How does a small protein grip a patch of hydrophobic helices ringed by charges? This site on an AMMECR1 domain-containing protein from Planctomycetota offers aromatic and aliphatic surface to cover, but acidic and basic side chains lie close by, and burying those without partners is costly.

Target: MTPRFDFDERARRHLLRVAREAIEAEVRGRLMPALSAGEFEYPNHGVFVTLRCGERLRGCIGTFHPDGELISTIRHIAAEATHDSRFTGAPLGPGDLPTLRIELSLLSPLTPIRDASEIVIGRHGVHVAIGGRRGCFLPSVATEHGWDAPTFLSVCCAEKIGVSPDAWQGPNAVVSVFEIEKIEE

Starting 68-residue minibinder: RKGIFVLFIFGETIQIPFDEKTEKKAREIARKLVEEAAKEADSVRVFETKDNRVLIFVLREEDRGLFY

Folding the sequences together gives this model.
Amino acid sequence: MTPRFDFDERARRHLLRVAREAIEAEVRGRLMPALSAGEFEYPNHGVFVTLRCGERLRGCIGTFHPDGELISTIRHIAAEATHDSRFTGAPLGPGDLPTLRIELSLLSPLTPIRDASEIVIGRHGVHVAIGGRRGCFLPSVATEHGWDAPTFLSVCCAEKIGVSPDAWQGPNAVVSVFEIEKIEE
Amino acid sequence: RKGIFVLFIFGETIQIPFDEKTEKKAREIARKLVEEAAKEADSVRVFETKDNRVLIFVLREEDRGLFY
Repeated sequence: MTPRFDFDERARRHLLRVAREAIEAEVRGRLMPALSAGEFEYPNHGVFVTLRCGERLRGCIGTFHPDGELISTIRHIAAEATHDSRFTGAPLGPGDLPTLRIELSLLSPLTPIRDASEIVIGRHGVHVAIGGRRGCFLPSVATEHGWDAPTFLSVCCAEKIGVSPDAWQGPNAVVSVFEIEKIEE
Repeated sequence: RKGIFVLFIFGETIQIPFDEKTEKKAREIARKLVEEAAKEADSVRVFETKDNRVLIFVLREEDRGLFY
């Protein structure tokens, strides 16, 4: 069984519209529009929403553990991405909306691994849990930086979790991989 | 013995692999890059891992959160 997803073009446009409407309502300070699944029945997925203006990242927020239907998760996460704390000094405004592009990443379940050699750079994202703390990277982060798997995990520990770069090797660490399906404007 | 310097300077990664023969040169290259960048940095952090990776983060406040 492959971890890939099968969304036809109508489903992709629908999911992107749910995200776009949530973002526009949030940025303009309006009420969220009502959700309608229409003819679609979606399987549930973790979701990340990535917002860019041109090549500049403006937000990337997500969840591995959705608490509802897919479109409700997308609406919530898309709105949260407009408030990504990394960009509060230059928040999105209505003037940004024409150049804003939305990328949805739908996630496979997390698969725990025993060894960094199980990580396929470019295919896998990583999720590291150490006690009650967690961090993750989407697959593209490693390829964008040219990292190998141990570096991918070590940077995740140091920069996303704020612990020792060796912590993923420790007895309290749970390292998992996942794959994504991108749906982009 | 093999190793690598992984420099994260203002959101860009520079990797300098080395072995026993090249370690001194690699360390000097890394040092020069970090010293120059440090003039504009808000923080410099250095980590050495058990498997001989040297991670050096040279960051500005505006560069926080560049890894997503």

Every structure and outcome here comes from computer prediction, with nothing measured in a lab.

The binder lays its four-stranded sheet against the target's helices, while its C-terminal tail reaches toward the target's Arg52 and Arg86. Each variant is made from the incumbent, the best design so far.

## Variant 1: strand and tail

What does L55Y/F57Q/L59V/Y68F do? On the binder's fourth strand, Leu55 rests on target Ser154, Phe57 covers Val155 and Glu159, and Leu59 grazes Glu159. The tail's Tyr68 hydrogen-bonds to target Arg52 and Glu144 and lies against Leu57 and Cys60.

Prediction: A large loss, with no reliable binding pose. Removing the ring at 57 may uncover hydrophobic surface, but no substitution is isolated.

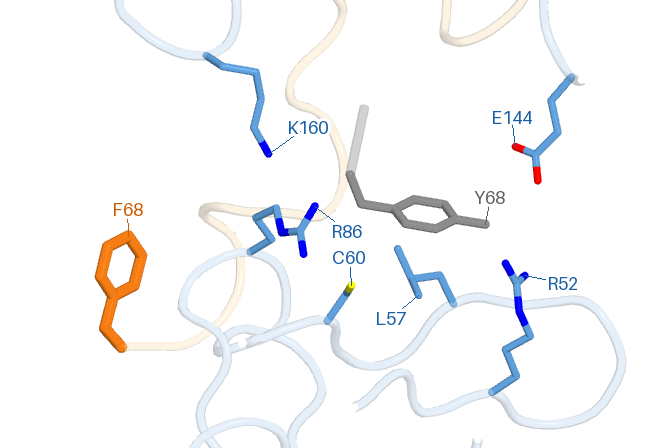
Y68F overlaid on the earlier pose (old side chain gray, new orange), with target Arg52, Leu57, Cys60 and Glu144 in blue. These views use one predicted model apiece and draw its polar contacts as dashes; the text goes by what most predictions agree on, which may be fewer bonds.

## Variant 2: rings and arginines

How does F8Y/R53M/F57W/Y68R fare? Besides Phe57 and Tyr68, it replaces first-strand Phe8, which contacts target Trp147 and Val155, and fourth-strand Arg53, which salt-bridges to target Asp148, leans on Pro150 and hydrogen-bonds to Thr151.

Prediction: A much weaker binder is expected, and no convincing complex emerges. Methionine cannot reproduce arginine's polar bonds, one possible cause among several.

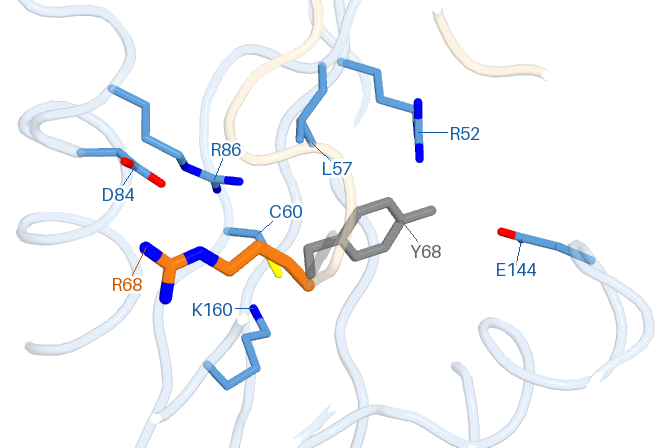
Y68R with target Arg52, Arg86 and Glu144.

## Variant 3: shorter side chains

What about R53T/F57N? Small polar residues replace the binder's arginine at target Asp148 and its ring over Val155 and Glu159.

Prediction: The pair is predicted to be severely damaging, leaving the pose uncertain. Shorter side chains probably cannot reach the old partners, though either change could dominate.

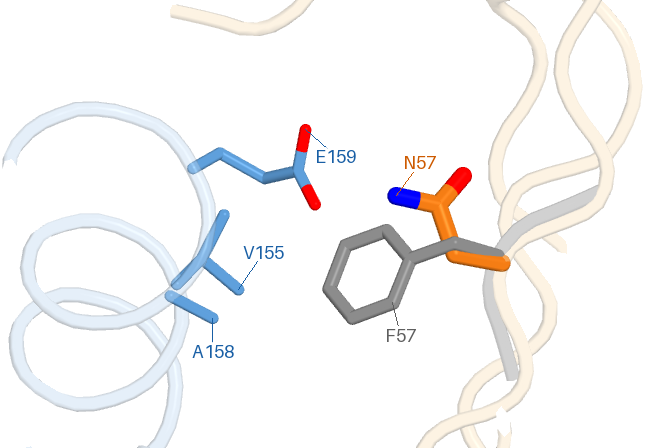
F57N overlaid on the earlier pose, with target Val155, Ala158 and Glu159.

## Variant 4: glycine and proline

What follows from V6G/R45M/R64P/Y68F? First-strand Val6 touches target Thr151, third-strand Arg45 pairs with target Glu159, and the tail's Arg64 brushes target Arg86. Binder Tyr68 bonds to Arg52 and Glu144.

Prediction: A large predicted loss, without a dependable pose. A salt bridge and a hydroxyl disappear together, and glycine may also loosen the sheet.

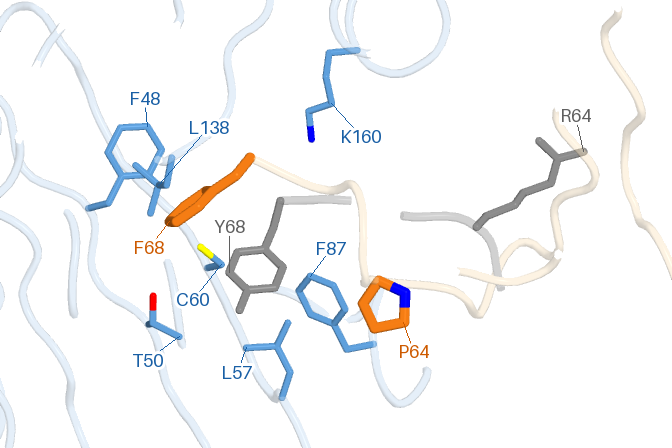
Y68F and R64P with target Leu57, Cys60, Phe87 and Leu138.

## Variant 5: two phenylalanines

How does F8H/F67M compare? Both binder rings touch target Trp147. The tail's Phe67 also meets target Phe137 and Glu159, with backbone hydrogen bonds to Arg86 and Lys160.

Prediction: This variant is predicted to bind more weakly. His8 only skims target His145. Met67 keeps Phe137, Trp147 and Lys160, and binder Tyr68 gains a backbone bond to target Leu138. Lost hydrophobic contact at position 8 is a plausible cause.

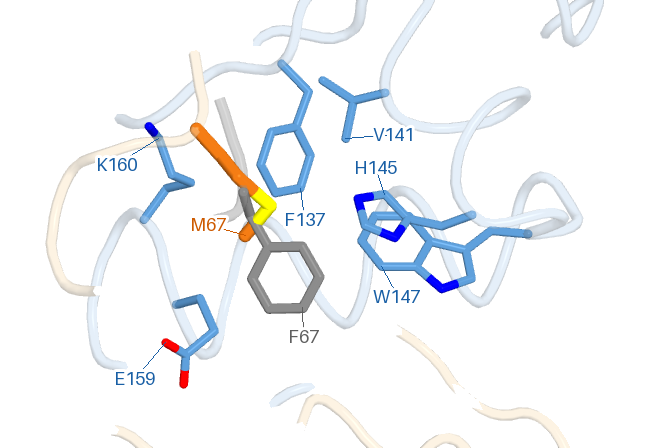
F67M with target Phe137, Trp147 and Lys160.

## Variant 6: across the sheet

What happens with F5Y/T13L/F47Y/G65P? Binder Phe5 has no steady target contact. Second-strand Thr13 hydrogen-bonds to target His145 and Trp147, third-strand Phe47 covers Ala158 and Pro165, and the tail's Gly65 bonds through its backbone to Arg86.

Prediction: Far weaker binding is expected, with no trustworthy pose. Leucine lacks threonine's hydroxyl and proline restricts the tail, and either might contribute.

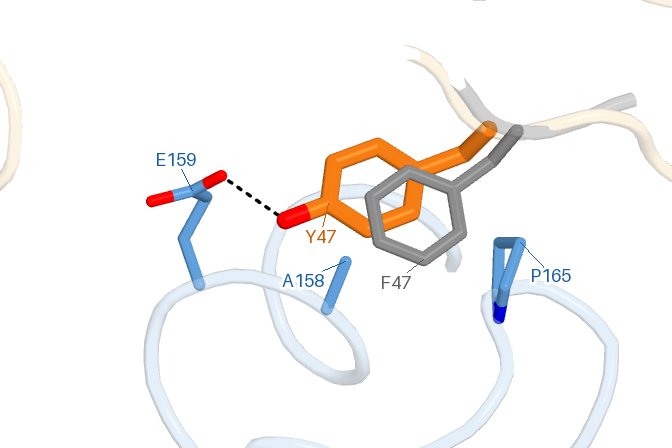
F47Y with target Ala158, Glu159 and Pro165.

## Variant 7: two serines

And T13S/K25E/L55Y/G65S? Binder Thr13, Leu55 and Gly65 engage the target at His145 and Trp147, at Ser154 and at Arg86, respectively. Lys25, in the binder's helix, makes no lasting contact.

Prediction: The set is predicted to be highly damaging. Without a credible pose, contacts cannot explain why.

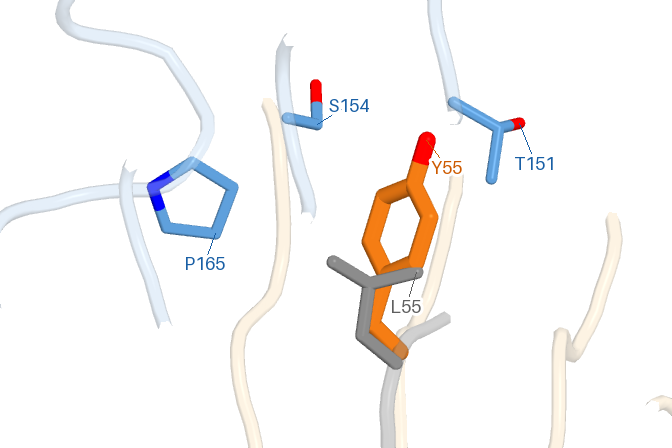
L55Y with target Thr151, Ser154 and Pro165.

## Variant 8: moving a tyrosine

What does R53Y/Y68F bring? Binder Arg53 bonds to target Asp148 and Thr151, and binder Tyr68 to Arg52 and Glu144.

Prediction: A large loss, with the pose unresolved. Every variant replacing Arg53 has fared badly, suggesting that its salt bridge matters, although it never changes alone.

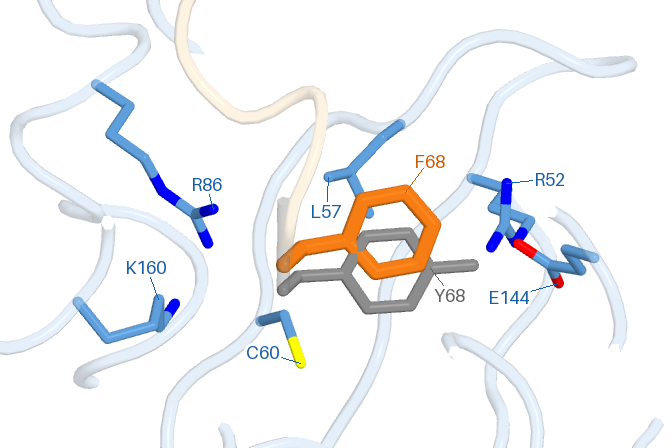
Y68F with target Arg52, Leu57, Cys60 and Glu144.

## Variant 9: a mixed set

Where does F8M/Q15S/L55Y/Y68R land? Second-strand Gln15 hydrogen-bonds to the target backbone at His145 and Gly146. Binder Phe8 sits on Trp147 and Val155, Leu55 on Ser154, and Tyr68 bonds to Arg52 and Glu144.

Prediction: The combination is predicted to be tolerated, and the starting design remains the incumbent. Met8 keeps target Trp147, Ser15 loses contact, and Tyr55 hydrogen-bonds to Ser154 while touching Thr151 and Pro165. Arg68 bonds to target Ser140 and salt-bridges to Glu144, but approaches the like-charged Arg52. Gains and losses may cancel. Evidently neither L55Y nor Y68R is always damaging.

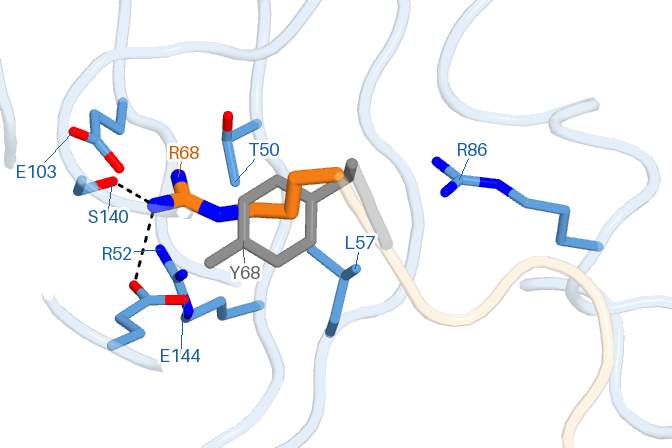
Y68R with target Arg52, Ser140 and Glu144.

## Variant 10: methionine in the tail

What does F67M do alone? The outgoing binder ring lies against target Phe137, Trp147 and Glu159.

Prediction: Essentially neutral, so the incumbent stays. Met67 reaches the same side chains, though the backbone bond to target Arg86 goes and binder Tyr68 gains one to Leu138. This points to F8H, alone or in combination, as variant 5's liability.

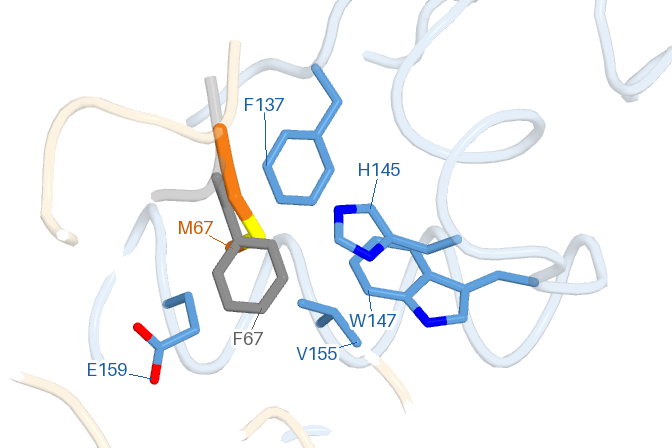
F67M with target Phe137, Trp147 and Glu159.

## Variant 11: second and third strands

How does E12K/F47M fare? Binder Glu12 has no steady target partner, while Phe47 rests on target Ala158 and Pro165.

Prediction: A large predicted gain, and both substitutions carry forward. Met47 touches the same residues and Lys12 stays out of contact, so the contacts do not explain it. Flexible methionine may fit better, or the charge reversal may suit this acidic region.

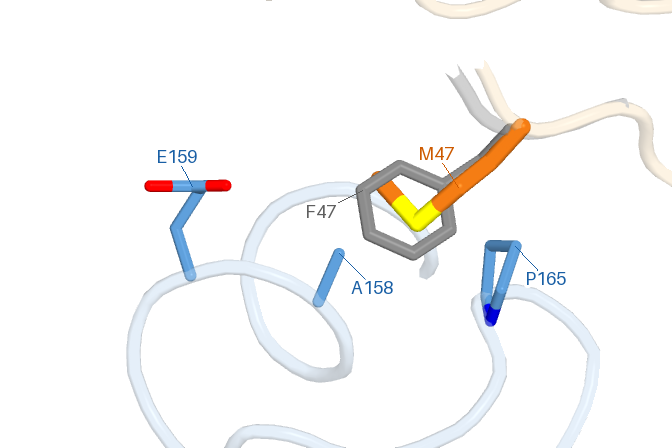
F47M with target Ala158, Glu159 and Pro165.

## Variant 12: two aspartates

What about Q15L/T49D/K50D/F67Y? In the new incumbent, Gln15 bonds to target Gly146, third-strand Thr49 touches Pro165, and loop residue Lys50 makes a backbone bond to Asp166. Binder Phe67 now only grazes Phe137, Val141 and His145.

Prediction: This is expected to be a much weaker binder, with no settled pose. New carboxylates near target Asp166 may be repelled, though the other substitutions could contribute.

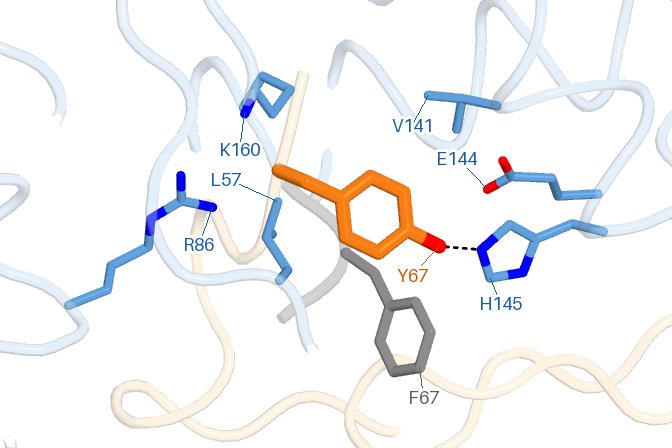
F67Y with target Val141, Glu144 and His145.

## Variant 13: sheet, helix and tail

What comes of F8L/I29K/E35L/Y68Q? In the incumbent, Phe8 leans on target His145 and Tyr68 on target Lys160. The binder's helical Ile29 and Glu35 make no steady contact.

Prediction: The variant is predicted to bind more tightly and becomes the incumbent. Leu8 meets target Trp147, while Gln68 nestles against Cys60 and Leu138, bonding backbone to backbone with the latter. The helix positions remain out of contact, and binder Phe57 loses Val155. A better fit at 8 or 68 is plausible, but credit cannot be divided.

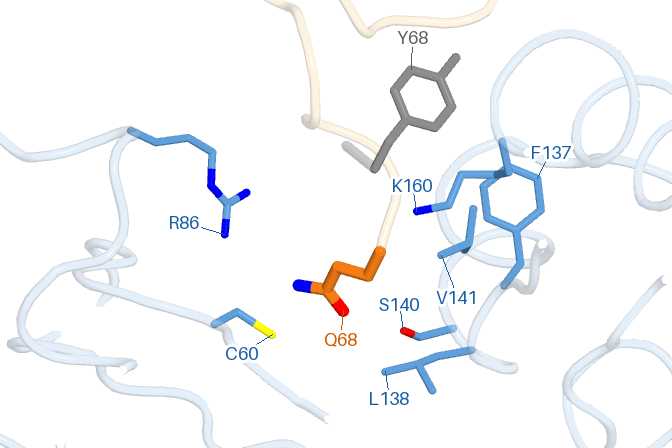
Y68Q with target Cys60, Leu138 and Lys160.

## Variant 14: an acid on the fourth strand

What is the effect of L59D? Binder Leu59 makes only glancing contact with target Glu159.

Prediction: A stronger binder is expected, and Asp59 is kept. It has no steady target contact itself, but binder Gln68 gains hydrogen bonds to target Thr50 and Ser140, and the backbone bond from Phe67 switches from target Lys160 to Arg86. The benefit may be indirect, through a repositioned tail.

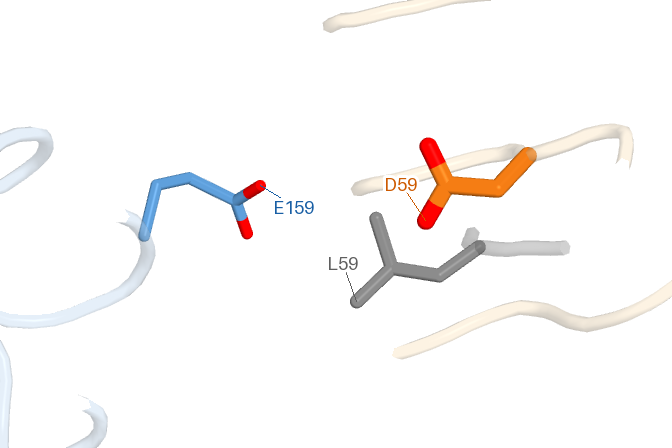
L59D with target Glu159.

## Variant 15: a base on the fourth strand

What is the effect of L55R? Binder Leu55 now lies against target Ser154 and Pro165.

Prediction: A large predicted loss, with no reliable pose, so leucine stays. Since bulky tyrosine was accommodated in variant 9, burying a charge is a likelier problem than size.

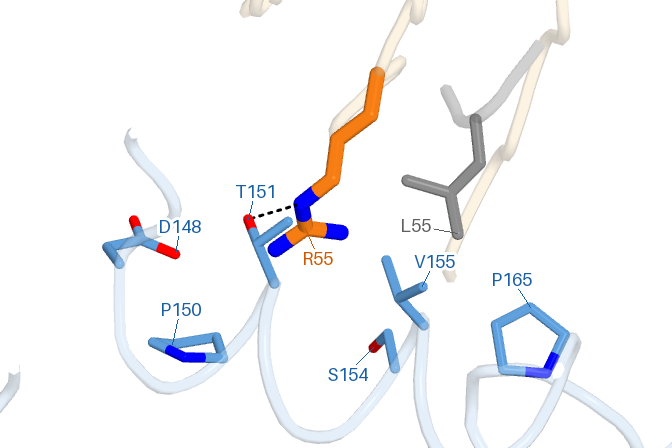
L55R with target Thr151, Ser154 and Pro165.

## What this target wants

The best design is variant 14, which carries F8L/E12K/I29K/E35L/F47M/L59D/Y68Q and is predicted to bind far more tightly than the start, through a confidently modelled interface.

Final sequence: RKGIFVLLIFGKTIQIPFDEKTEKKAREKARKLVLEAAKEADSVRVMETKDNRVLIFVDREEDRGLFQ

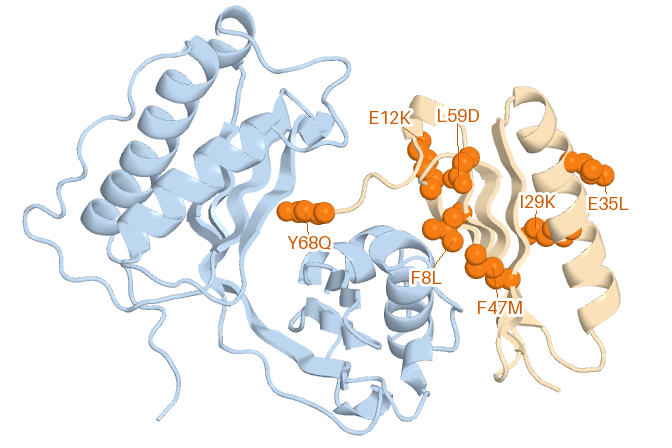
The final complex, with the target pale blue, the binder pale orange and side chains that differ from the start as orange spheres.

The predictions favor a sheet with a hydrophobic center: binder Leu8 on target Trp147 and Val155, Met47 on Ala158 and Pro165, Leu55 on Ser154 and Pro165, and Phe57 on Ala158 and Glu159. Positions 8 and 47 need not be aromatic.

Around that center they favor matched polar partners. Binder Arg45 and Arg53 pair with target Glu159 and Asp148, and binder Thr13 hydrogen-bonds to His145 and Trp147, although these positions were only changed alongside others.

In the tail, the favored arrangement has Gly65 bonding to target Arg86, Leu66 against Arg86 and Phe87, and a hydrophobic residue at 67 over Phe137 and Trp147. Binder Gln68 hydrogen-bonds to target Thr50, Arg52, Glu103 and Ser140, apparently helped by aspartate at binder position 59.

The clearest thing to avoid is arginine at 55. With less certainty, the predictions also disfavor histidine at 8, small polar residues at 57, phenylalanine at 68, losing the arginines at 45 and 53, and placing acids beside the target's Asp166.